The starting design is a 63-residue minibinder directed at a NERD domain-containing protein from Aeromicrobium. All structures and binding effects described here are inferred by computation, not observed.

Target sequence: MSRRNVRSVDPLSRPRLRVVQGEAPEPTEAPPERSDATDVLAGTLIDAFGDRVLFLFHRRLAGQTGDLPIIAVTAAGVHLVEPRSYPGKKVRASRDGSTFVIGGVRHTRIAEQMQQHAEALQATVSTGPIADATVHTSYCFVDGDLPLRPLEVGGVRVLSVRSTLRRLRAGGSLDERQVEALHRDLSRRLVRS

Starting binder: PEKRKKGETPEQFRLRLLGKASRQITVYAEQASYARDQGNKELLAKAEAKYNAAVAEYNRLMQ

Here is the predicted structure of the unmutated complex.
Amino acid sequence: MSRRNVRSVDPLSRPRLRVVQGEAPEPTEAPPERSDATDVLAGTLIDAFGDRVLFLFHRRLAGQTGDLPIIAVTAAGVHLVEPRSYPGKKVRASRDGSTFVIGGVRHTRIAEQMQQHAEALQATVSTGPIADATVHTSYCFVDGDLPLRPLEVGGVRVLSVRSTLRRLRAGGSLDERQVEALHRDLSRRLVRS
Amino acid sequence: PEKRKKGETPEQFRLRLLGKASRQITVYAEQASYARDQGNKELLAKAEAKYNAAVAEYNRLMQ
């Protein structure tokens, strides 16, 4: 709401600081850096949905560490989407389904952090204007080799970009006013990272 | 184009368009903030254009 009073053009952003080492600048032919899975997925989501899905990017929960990279509010509720990038790696679950095994390497913290964030986000939603809205969780691997059959890690679905788009298009029980109220509430209470 | 629906009064139409513009302001402000923080100039330009258009429409409807 407070941002409704900002001017049409807001020059808040400044160019990032340039590291000066006394050397000439870099070549312009450098390959594009695709180092942030969030940036890849967010660009895709923005292009696909425009104003039809309401997003929040890079938010933080009170009392929690770590970043919530993508939140989407739809008629189905609140989606917490964790983008990941592991080019050329097989993405699998441990035998008990509780942790990721990516390229043969065990990653225990990914699922632990998702569980903590999902619980905290659900608690936040439950104190808001649409208290019974469901928090849905997923990982989105923008690359890597996912199995053909459905994959879950720690009870959270592991999706491709295509499957993430399909999930966000799905309908639900919330009407437009409820979706907007839920998004407005979260926008106010989740600080930017 | 935005056309008045059958049975919709001019005031109901104006309020519906205001709601749409208001939603667009919110949506494109978030997209622009994200793009600015990432240094994504192409995305920022697109989001700002849509944001400015939504603000202009909102202001037009409030007159």
């Amino acid at each position: 709401m407070s941002r409704r009073n900002v001017r049409s053009v807001d020059p808040l952003s400044r160019p990032r600081l340039r590291v000066v080492q006394g050397e000439a600048p870099e070549p312009t032919e450098a390959p594009p850096e695709r180092s942030d899975a969030t940036d890849v997925l967010a660009g895709t989501l923005i292009d696909a949905f425009g104003d039809r899905v309401l997003f929040l990017f890079h938010r933080r929960l009170a009392g929690q560490t770590g970043d919530l990279p993508i939140i989407a509010v739809t008629a189905a509720g609140v989606h917490l989407v964790e983008p990941r990038s592991y080019p050329g790696k097989k993405v699998r679950a441990s035998r008990d389904g509780s942790t990721f095994v990516i390229g043969g390497v065990r990653h225990t913290r990914i699922a632990e952090q998702m569980q903590q964030h999902a619980e905290a986000l659900q608690a936040t939603v439950s104190t808001g204007p649409i208290a019974d809205a469901t928090v849905h969780t997923s990982y989105c691997f923008v690359d890597g080799d996912l199995p053909l059959r459905p994959l879950e890690v720690g009870g959270v679905r592991v999706l491709s970009v295509r499957s993430t788009l399909r999930r966000l298009r799905a309908g639900g029980s919330l009407d437009e006013r409820q979706v907007e109220a839920l998004h407005r509430d979260l926008s106010r209470r989740l600080v930017r990272s | 184009p935005e056309k008045r629906k059958k049975g919709e009064t001019p005031e109901q139409f104006r309020l519906r368009l205001l709601g749409k513009a208001s939603r667009q302001i919110t949506v494109y402000a978030e997209q622009a903030s994200y793009a600015r923080d990432q240094g994504n100039k192409e995305l920022l330009a697109k989001a700002e254009a849509k944001y400015n258009a939504a603000v202009a429409e909102y202001n037009r409807l409030m007159q």

The binder lays its first helix across target strand residues Leu54 to Arg59 and the neighbouring helix and loop. Binder Arg23 pairs with target Glu180, Glu30 pairs with target Arg59 and Arg192, and Tyr34 rests against target Ala42, Phe57 and His58. From the second helix, binder Leu43 touches target Ile46. Each round alters the running best, initially this design.

## Round 1

The binder changes are glutamate 30 to aspartate, serine 33 to alanine and asparagine 40 to glutamate. Glu30 holds target Arg59, Arg192 and the Phe57 backbone, while Ser33 and Asn40 graze target Arg192 and Asp39, respectively. Predicted binding drops sharply, and no reliable pose emerges. Aspartate may be too short, or Glu40 may repel target Asp39; the effects cannot be separated.

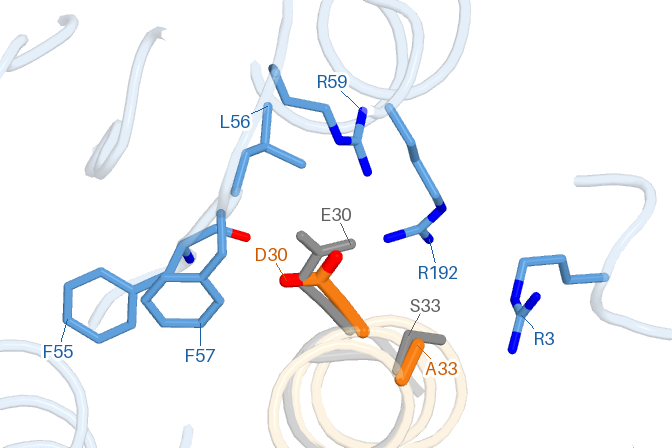
Glutamate 30 to aspartate and serine 33 to alanine near target Phe57, Arg59 and Arg192, with old side chains gray, new ones orange and target residues blue. The close-ups each come from a single predicted structure, whose polar contacts are dashed; a bond that most other predictions lack is treated as absent in the text.

## Round 2

Binder tyrosine 28, which lies against target Asp51, changes to arginine. On this prediction, binding would be much weaker. The variant has no dependable placement, so contacts cannot explain the loss, but a nearby acid evidently does not guarantee that arginine will suit.

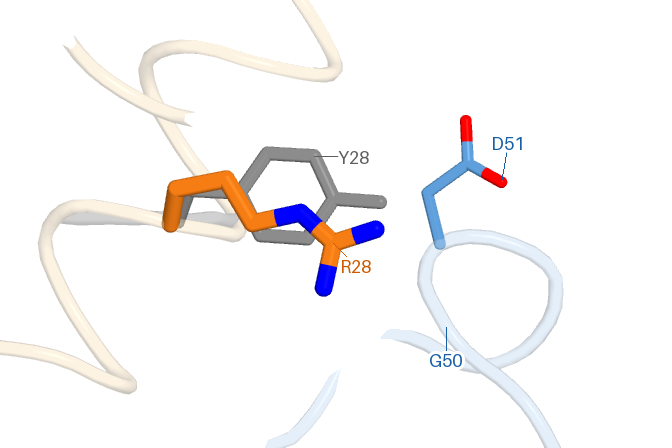
Tyrosine 28 to arginine beside target Gly50 and Asp51.

## Round 3

Binder glutamine 38, in faint contact with target Asp36, Asp39 and His58, changes to arginine. Predicted recognition of the target improves, and the variant becomes the running best. In a shifted pose, Arg38 forms salt bridges with both aspartates, suggesting that a long, positive side chain complements this acidic patch.

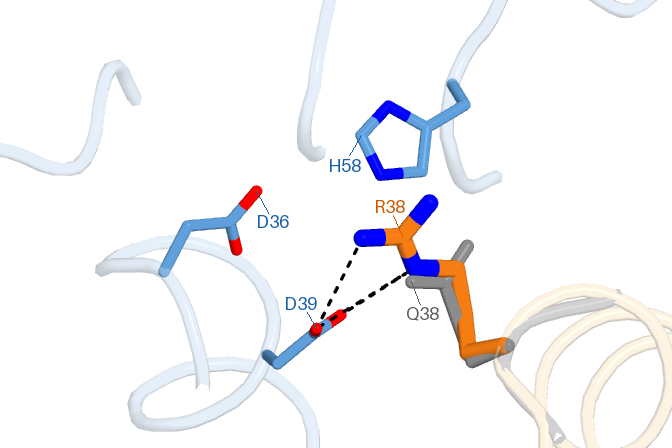
Glutamine 38 to arginine with target Asp36, Asp39 and His58.

## Round 4

The binder changes are arginine 23 to phenylalanine, lysine 41 to glycine and glutamate 48 to glutamine. Only Arg23 has steady contacts, with target Leu54, Glu180 and the Asp51 backbone. The variant is expected to fall far short of the running best. Phe23 keeps the packing but loses the salt bridge and hydrogen bond, and binder Glu30 releases the target Phe57 backbone. These losses may be responsible, though glycine could also destabilize the second helix.

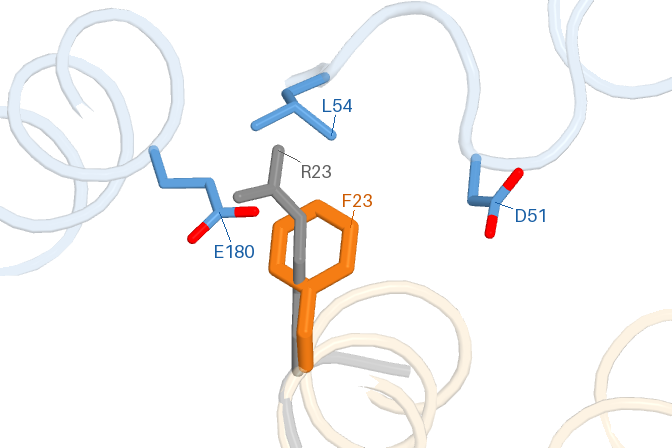
Arginine 23 to phenylalanine with target Asp51, Leu54 and Glu180.

## Round 5

Binder glutamine 31, which touches target Ile46 and hydrogen-bonds to the Gly50 backbone, changes to valine. The variant is predicted to show stronger binding than the running best, and it is carried forward. Val31 contacts both target Ile46 and Phe57, and the shifted pose lets binder Arg23 pair with target Asp51. A nonpolar side chain probably suits this hydrophobic patch better than an amide does.

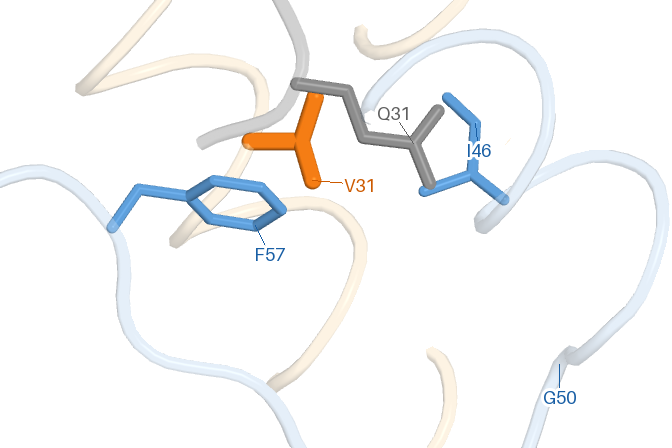
Glutamine 31 to valine with target Ile46, Gly50 and Phe57.

## Round 6

Binder threonine 26, which brushes target His183, changes to isoleucine. Predicted binding stays about level, and the change is not kept. Ile26 only skims target Leu54 and His183, probably burying too little surface to matter.

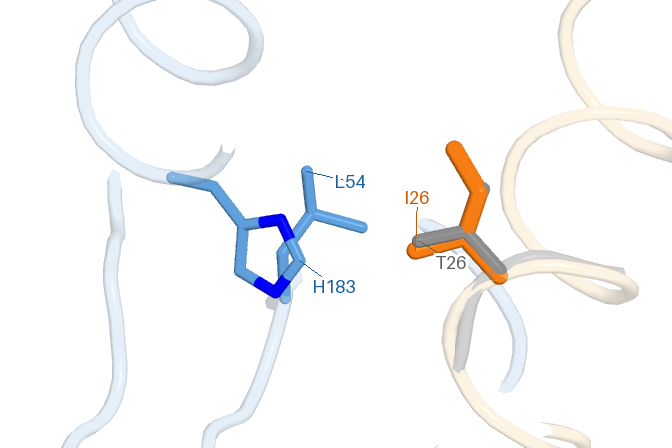
Threonine 26 to isoleucine near target Leu54 and His183.

## Round 7

Binder asparagine 40, a loop residue now hydrogen-bonded to target Asp39, changes to arginine. On this prediction, binding would be far weaker. Arg40 forms a salt bridge with Asp39, but the pose moves and binder Arg38 loses both of its own. The two arginines appear to compete for one acidic patch.

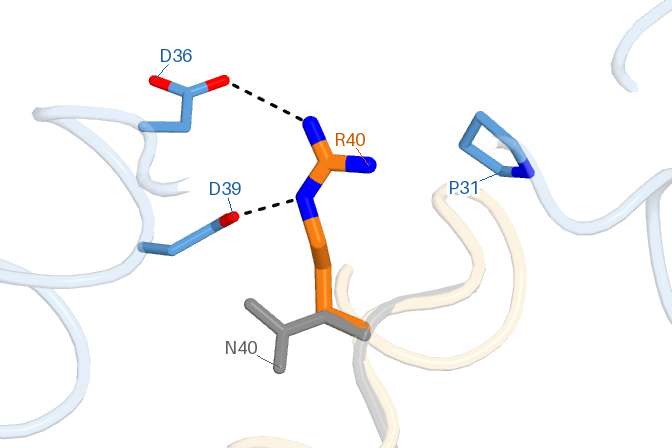
Asparagine 40 to arginine with target Asp36 and Asp39.

## Round 8

Binder lysine 41, which has no steady target contact, changes to glutamate. Predicted recognition roughly equals that of the running best, which stands. Glu41 also stays clear of the target, likely explaining why charge reversal is tolerated.

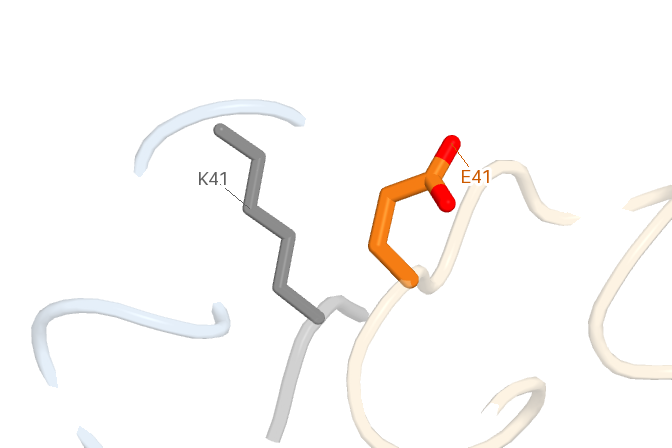
Lysine 41 to glutamate, with no target residue close enough to draw.

## Round 9

Binder arginine 38, which touches target Ser35 and pairs with Asp36 and Asp39, changes to aspartate. The variant is expected to fall short of the running best. The salt bridges vanish and Asp38 sits near the like charge of target Asp39, supporting a preference for positive charge here.

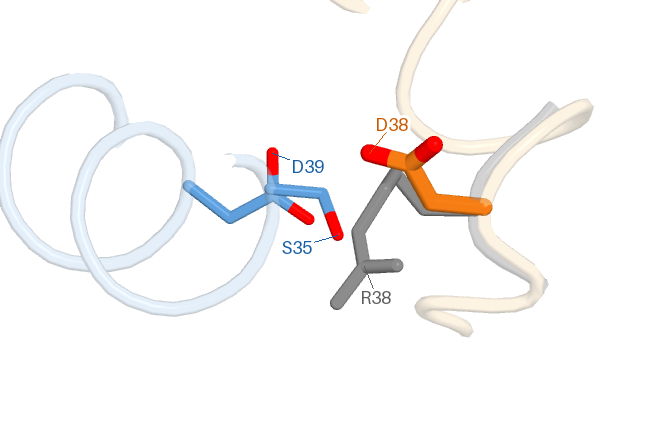
Arginine 38 to aspartate with target Ser35 and Asp39.

## Round 10

The binder changes are glutamine 24 to glutamate, valine 27 to lysine and serine 33 to glutamate. Gln24 contacts target Gly50 and Asp51, Val27 contacts target Leu54 and Phe55, and Ser33 grazes target Arg192. The variant is predicted to bind more strongly, and it becomes the running best.

Lys27 hydrogen-bonds to the backbone of target Ala48 and Gly50 while lying along Val53 and Phe55, a fitting use of its charged tip and nonpolar stem. Glu33 pairs with target Arg192. Glu24 sits near the like charge of target Asp51, which gains a salt bridge from binder Lys20. No single change can be credited.

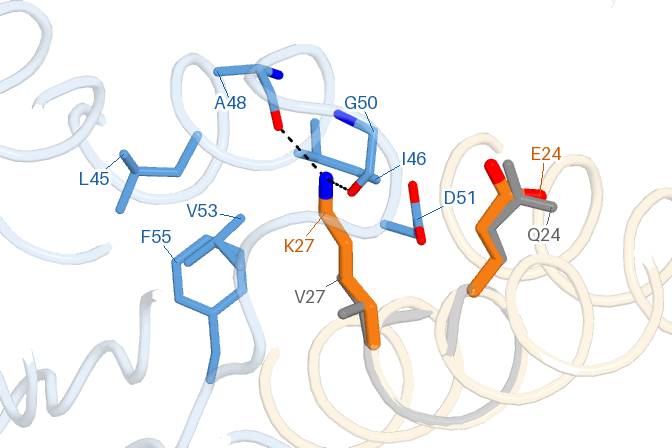
Valine 27 to lysine and glutamine 24 to glutamate with target Ala48, Gly50, Asp51, Val53 and Phe55.

## Round 11

Binder tyrosine 58, which lacks steady target contact, changes to alanine. Predicted binding stays about level, so the running best remains. Ala58 likewise makes no lasting contact, suggesting that the interface does not need this ring.

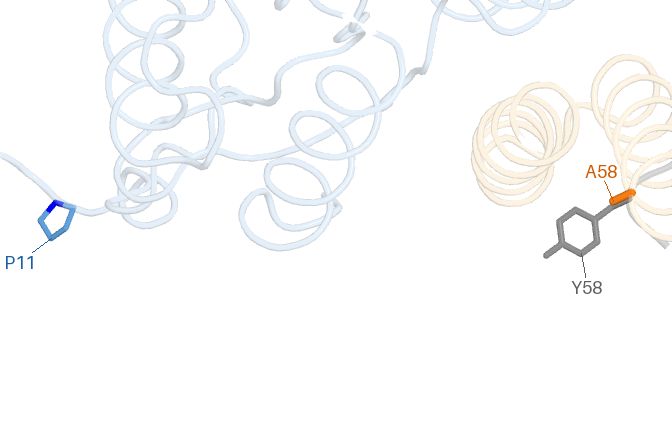
Tyrosine 58 to alanine near target Pro11.

## Round 12

The binder changes are valine 31 to isoleucine, glutamate 48 to aspartate and asparagine 59 to leucine. Only Val31 engages the target, at Ile46 and Phe57. On this prediction, binding would be little different, and none is kept. Ile31 retains both contacts, so the patch seems to accept either branched hydrophobic residue.

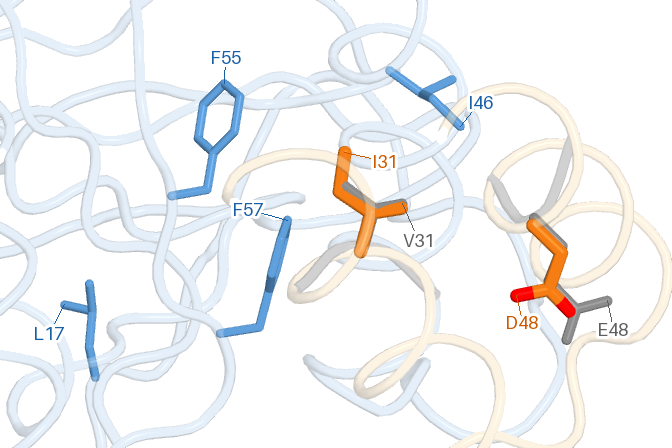
Valine 31 to isoleucine and glutamate 48 to aspartate, with target Ile46, Phe55 and Phe57.

## Round 13

Binder glutamate 33, paired with target Arg192, changes to asparagine. Predicted recognition is about equal to that of the running best, which is retained. Asn33 hardly reaches Arg192, so that salt bridge appears dispensable and is probably not the main source of the gain in round 10.

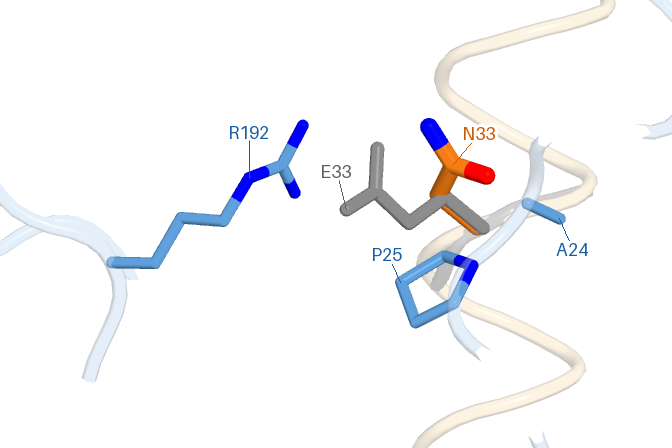
Glutamate 33 to asparagine near target Arg192.

## Round 14

Binder asparagine 59, without steady target contact, changes to alanine. The variant is expected roughly to equal the running best and is not adopted. Ala59 also stays off the interface; binder salt bridges from Glu33 to target Arg192 and Arg38 to target Asp36 lapse without evident cost.

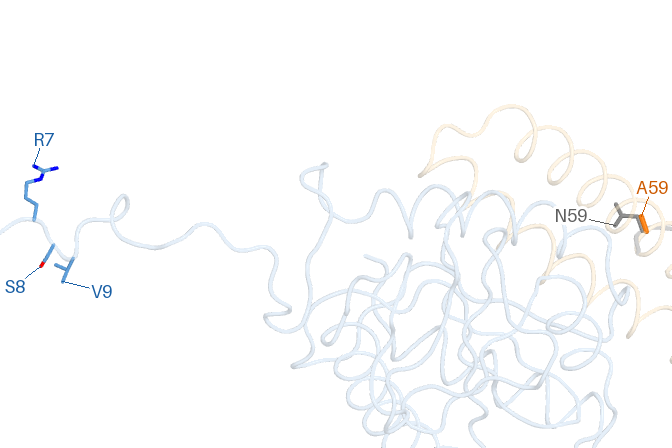
Asparagine 59 to alanine near target Arg7, Ser8 and Val9.

## Round 15

The binder changes are lysine 27 to valine, alanine 29 to serine and valine 31 to glutamine. Lys27 grips the target backbone at Ala48 and Gly50, Val31 covers target Ile46 and Phe57, and Ala29 has no steady partner. The variant is predicted to show far weaker binding than the running best. Val27 cannot make those hydrogen bonds, Gln31 misses Phe57, and binder Lys20 leaves target Asp51. The two reversions likely account for the loss, in unknown shares.

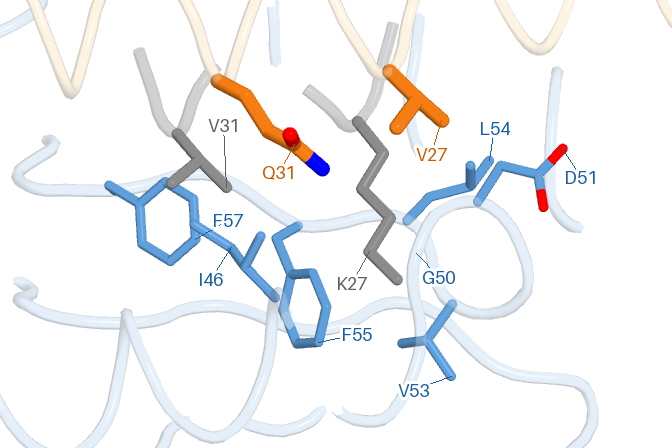
Lysine 27 to valine and valine 31 to glutamine with target Ile46, Gly50, Asp51 and Phe57.

## Round 16

The binder changes are glutamate 24 to arginine, valine 31 to glutamate and tyrosine 34 to glutamine. Glu24 adjoins target Asp51, Val31 covers target Ile46 and Phe57, and Tyr34 hydrogen-bonds to target Asp39 amid Thr38, Ala42, Phe57 and His58. Predicted binding drops steeply, with no credible pose. Putting charge on the hydrophobic patch and removing the ring are both plausible causes.

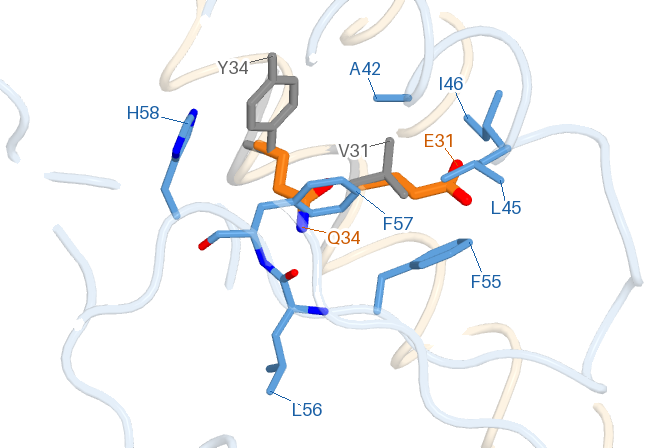
Tyrosine 34 to glutamine and valine 31 to glutamate with target Ala42, Ile46, Phe57 and His58.

## Round 17

The binder changes are tyrosine 34 to arginine, lysine 46 to tyrosine and tyrosine 51 to valine. Tyr34 sits between target Asp39 and Phe57, Lys46 touches target Ile46 and pairs with Asp47, and Tyr51 has no steady contact. On this prediction, binding would be much weaker, and the pose is unresolved. Losing Tyr34 is the feature shared with round 16, though neither round isolates it.

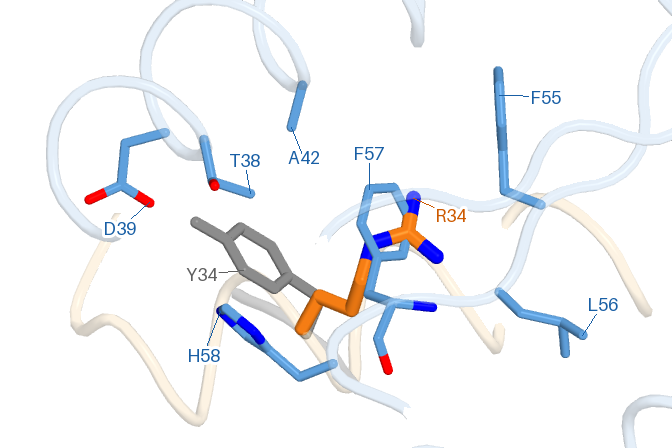
Tyrosine 34 to arginine with target Asp39, Ala42, Phe57 and His58.

## Round 18

Binder lysine 50, which touches target Ile46 and pairs with Asp47, changes to glutamine. Predicted recognition is about equal to that of the running best, which stands. Gln50 loses both contacts, perhaps harmlessly because binder Lys46 still pairs with target Asp47.

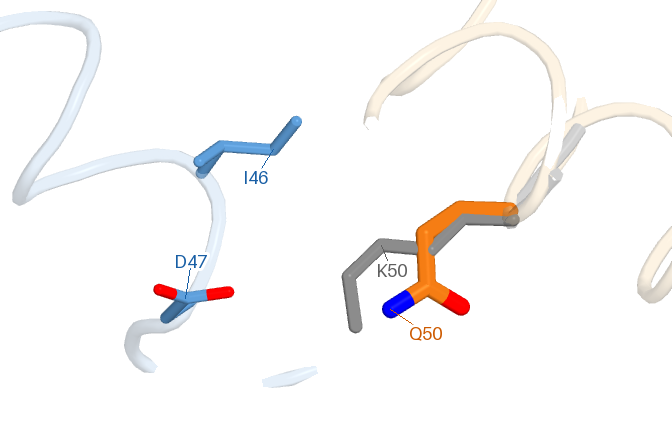
Lysine 50 to glutamine near target Ile46 and Asp47.

## The final design and the target's preferences

The best design overall comes from round 10 and differs from the start at Glu24, Lys27, Val31, Glu33 and Arg38. It is predicted to bind far better, with a confidently modelled interface.

Final binder: PEKRKKGETPEQFRLRLLGKASREITKYAEVAEYARDRGNKELLAKAEAKYNAAVAEYNRLMQ

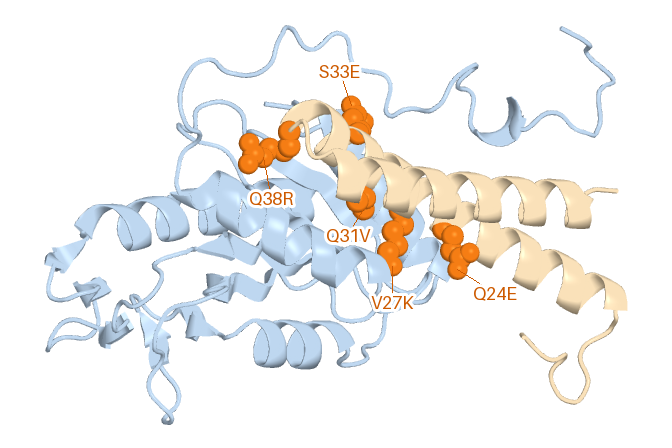
The final complex, with the target pale blue, the binder pale orange and side chains that differ from the start as orange spheres.

The predictions favor a branched hydrophobic residue at binder position 31, against target Ile46 and Phe57, and arginine at 38, facing target Asp36 and Asp39. Less directly, since these positions were only changed in combinations, they favor lysine at 27 for the target loop backbone, Arg23 for target Asp51 and Glu180, Glu30 for target Arg59 and Arg192, and the ring and hydroxyl of Tyr34. Binder positions 26, 33, 41, 50, 58 and 59 tolerate the substitutions tried.

The predictions disfavor an acid at binder position 38, arginine in place of Tyr28 or Asn40, and polar residues at 31. Added charge appears useful only where it finds a partner without displacing existing contacts.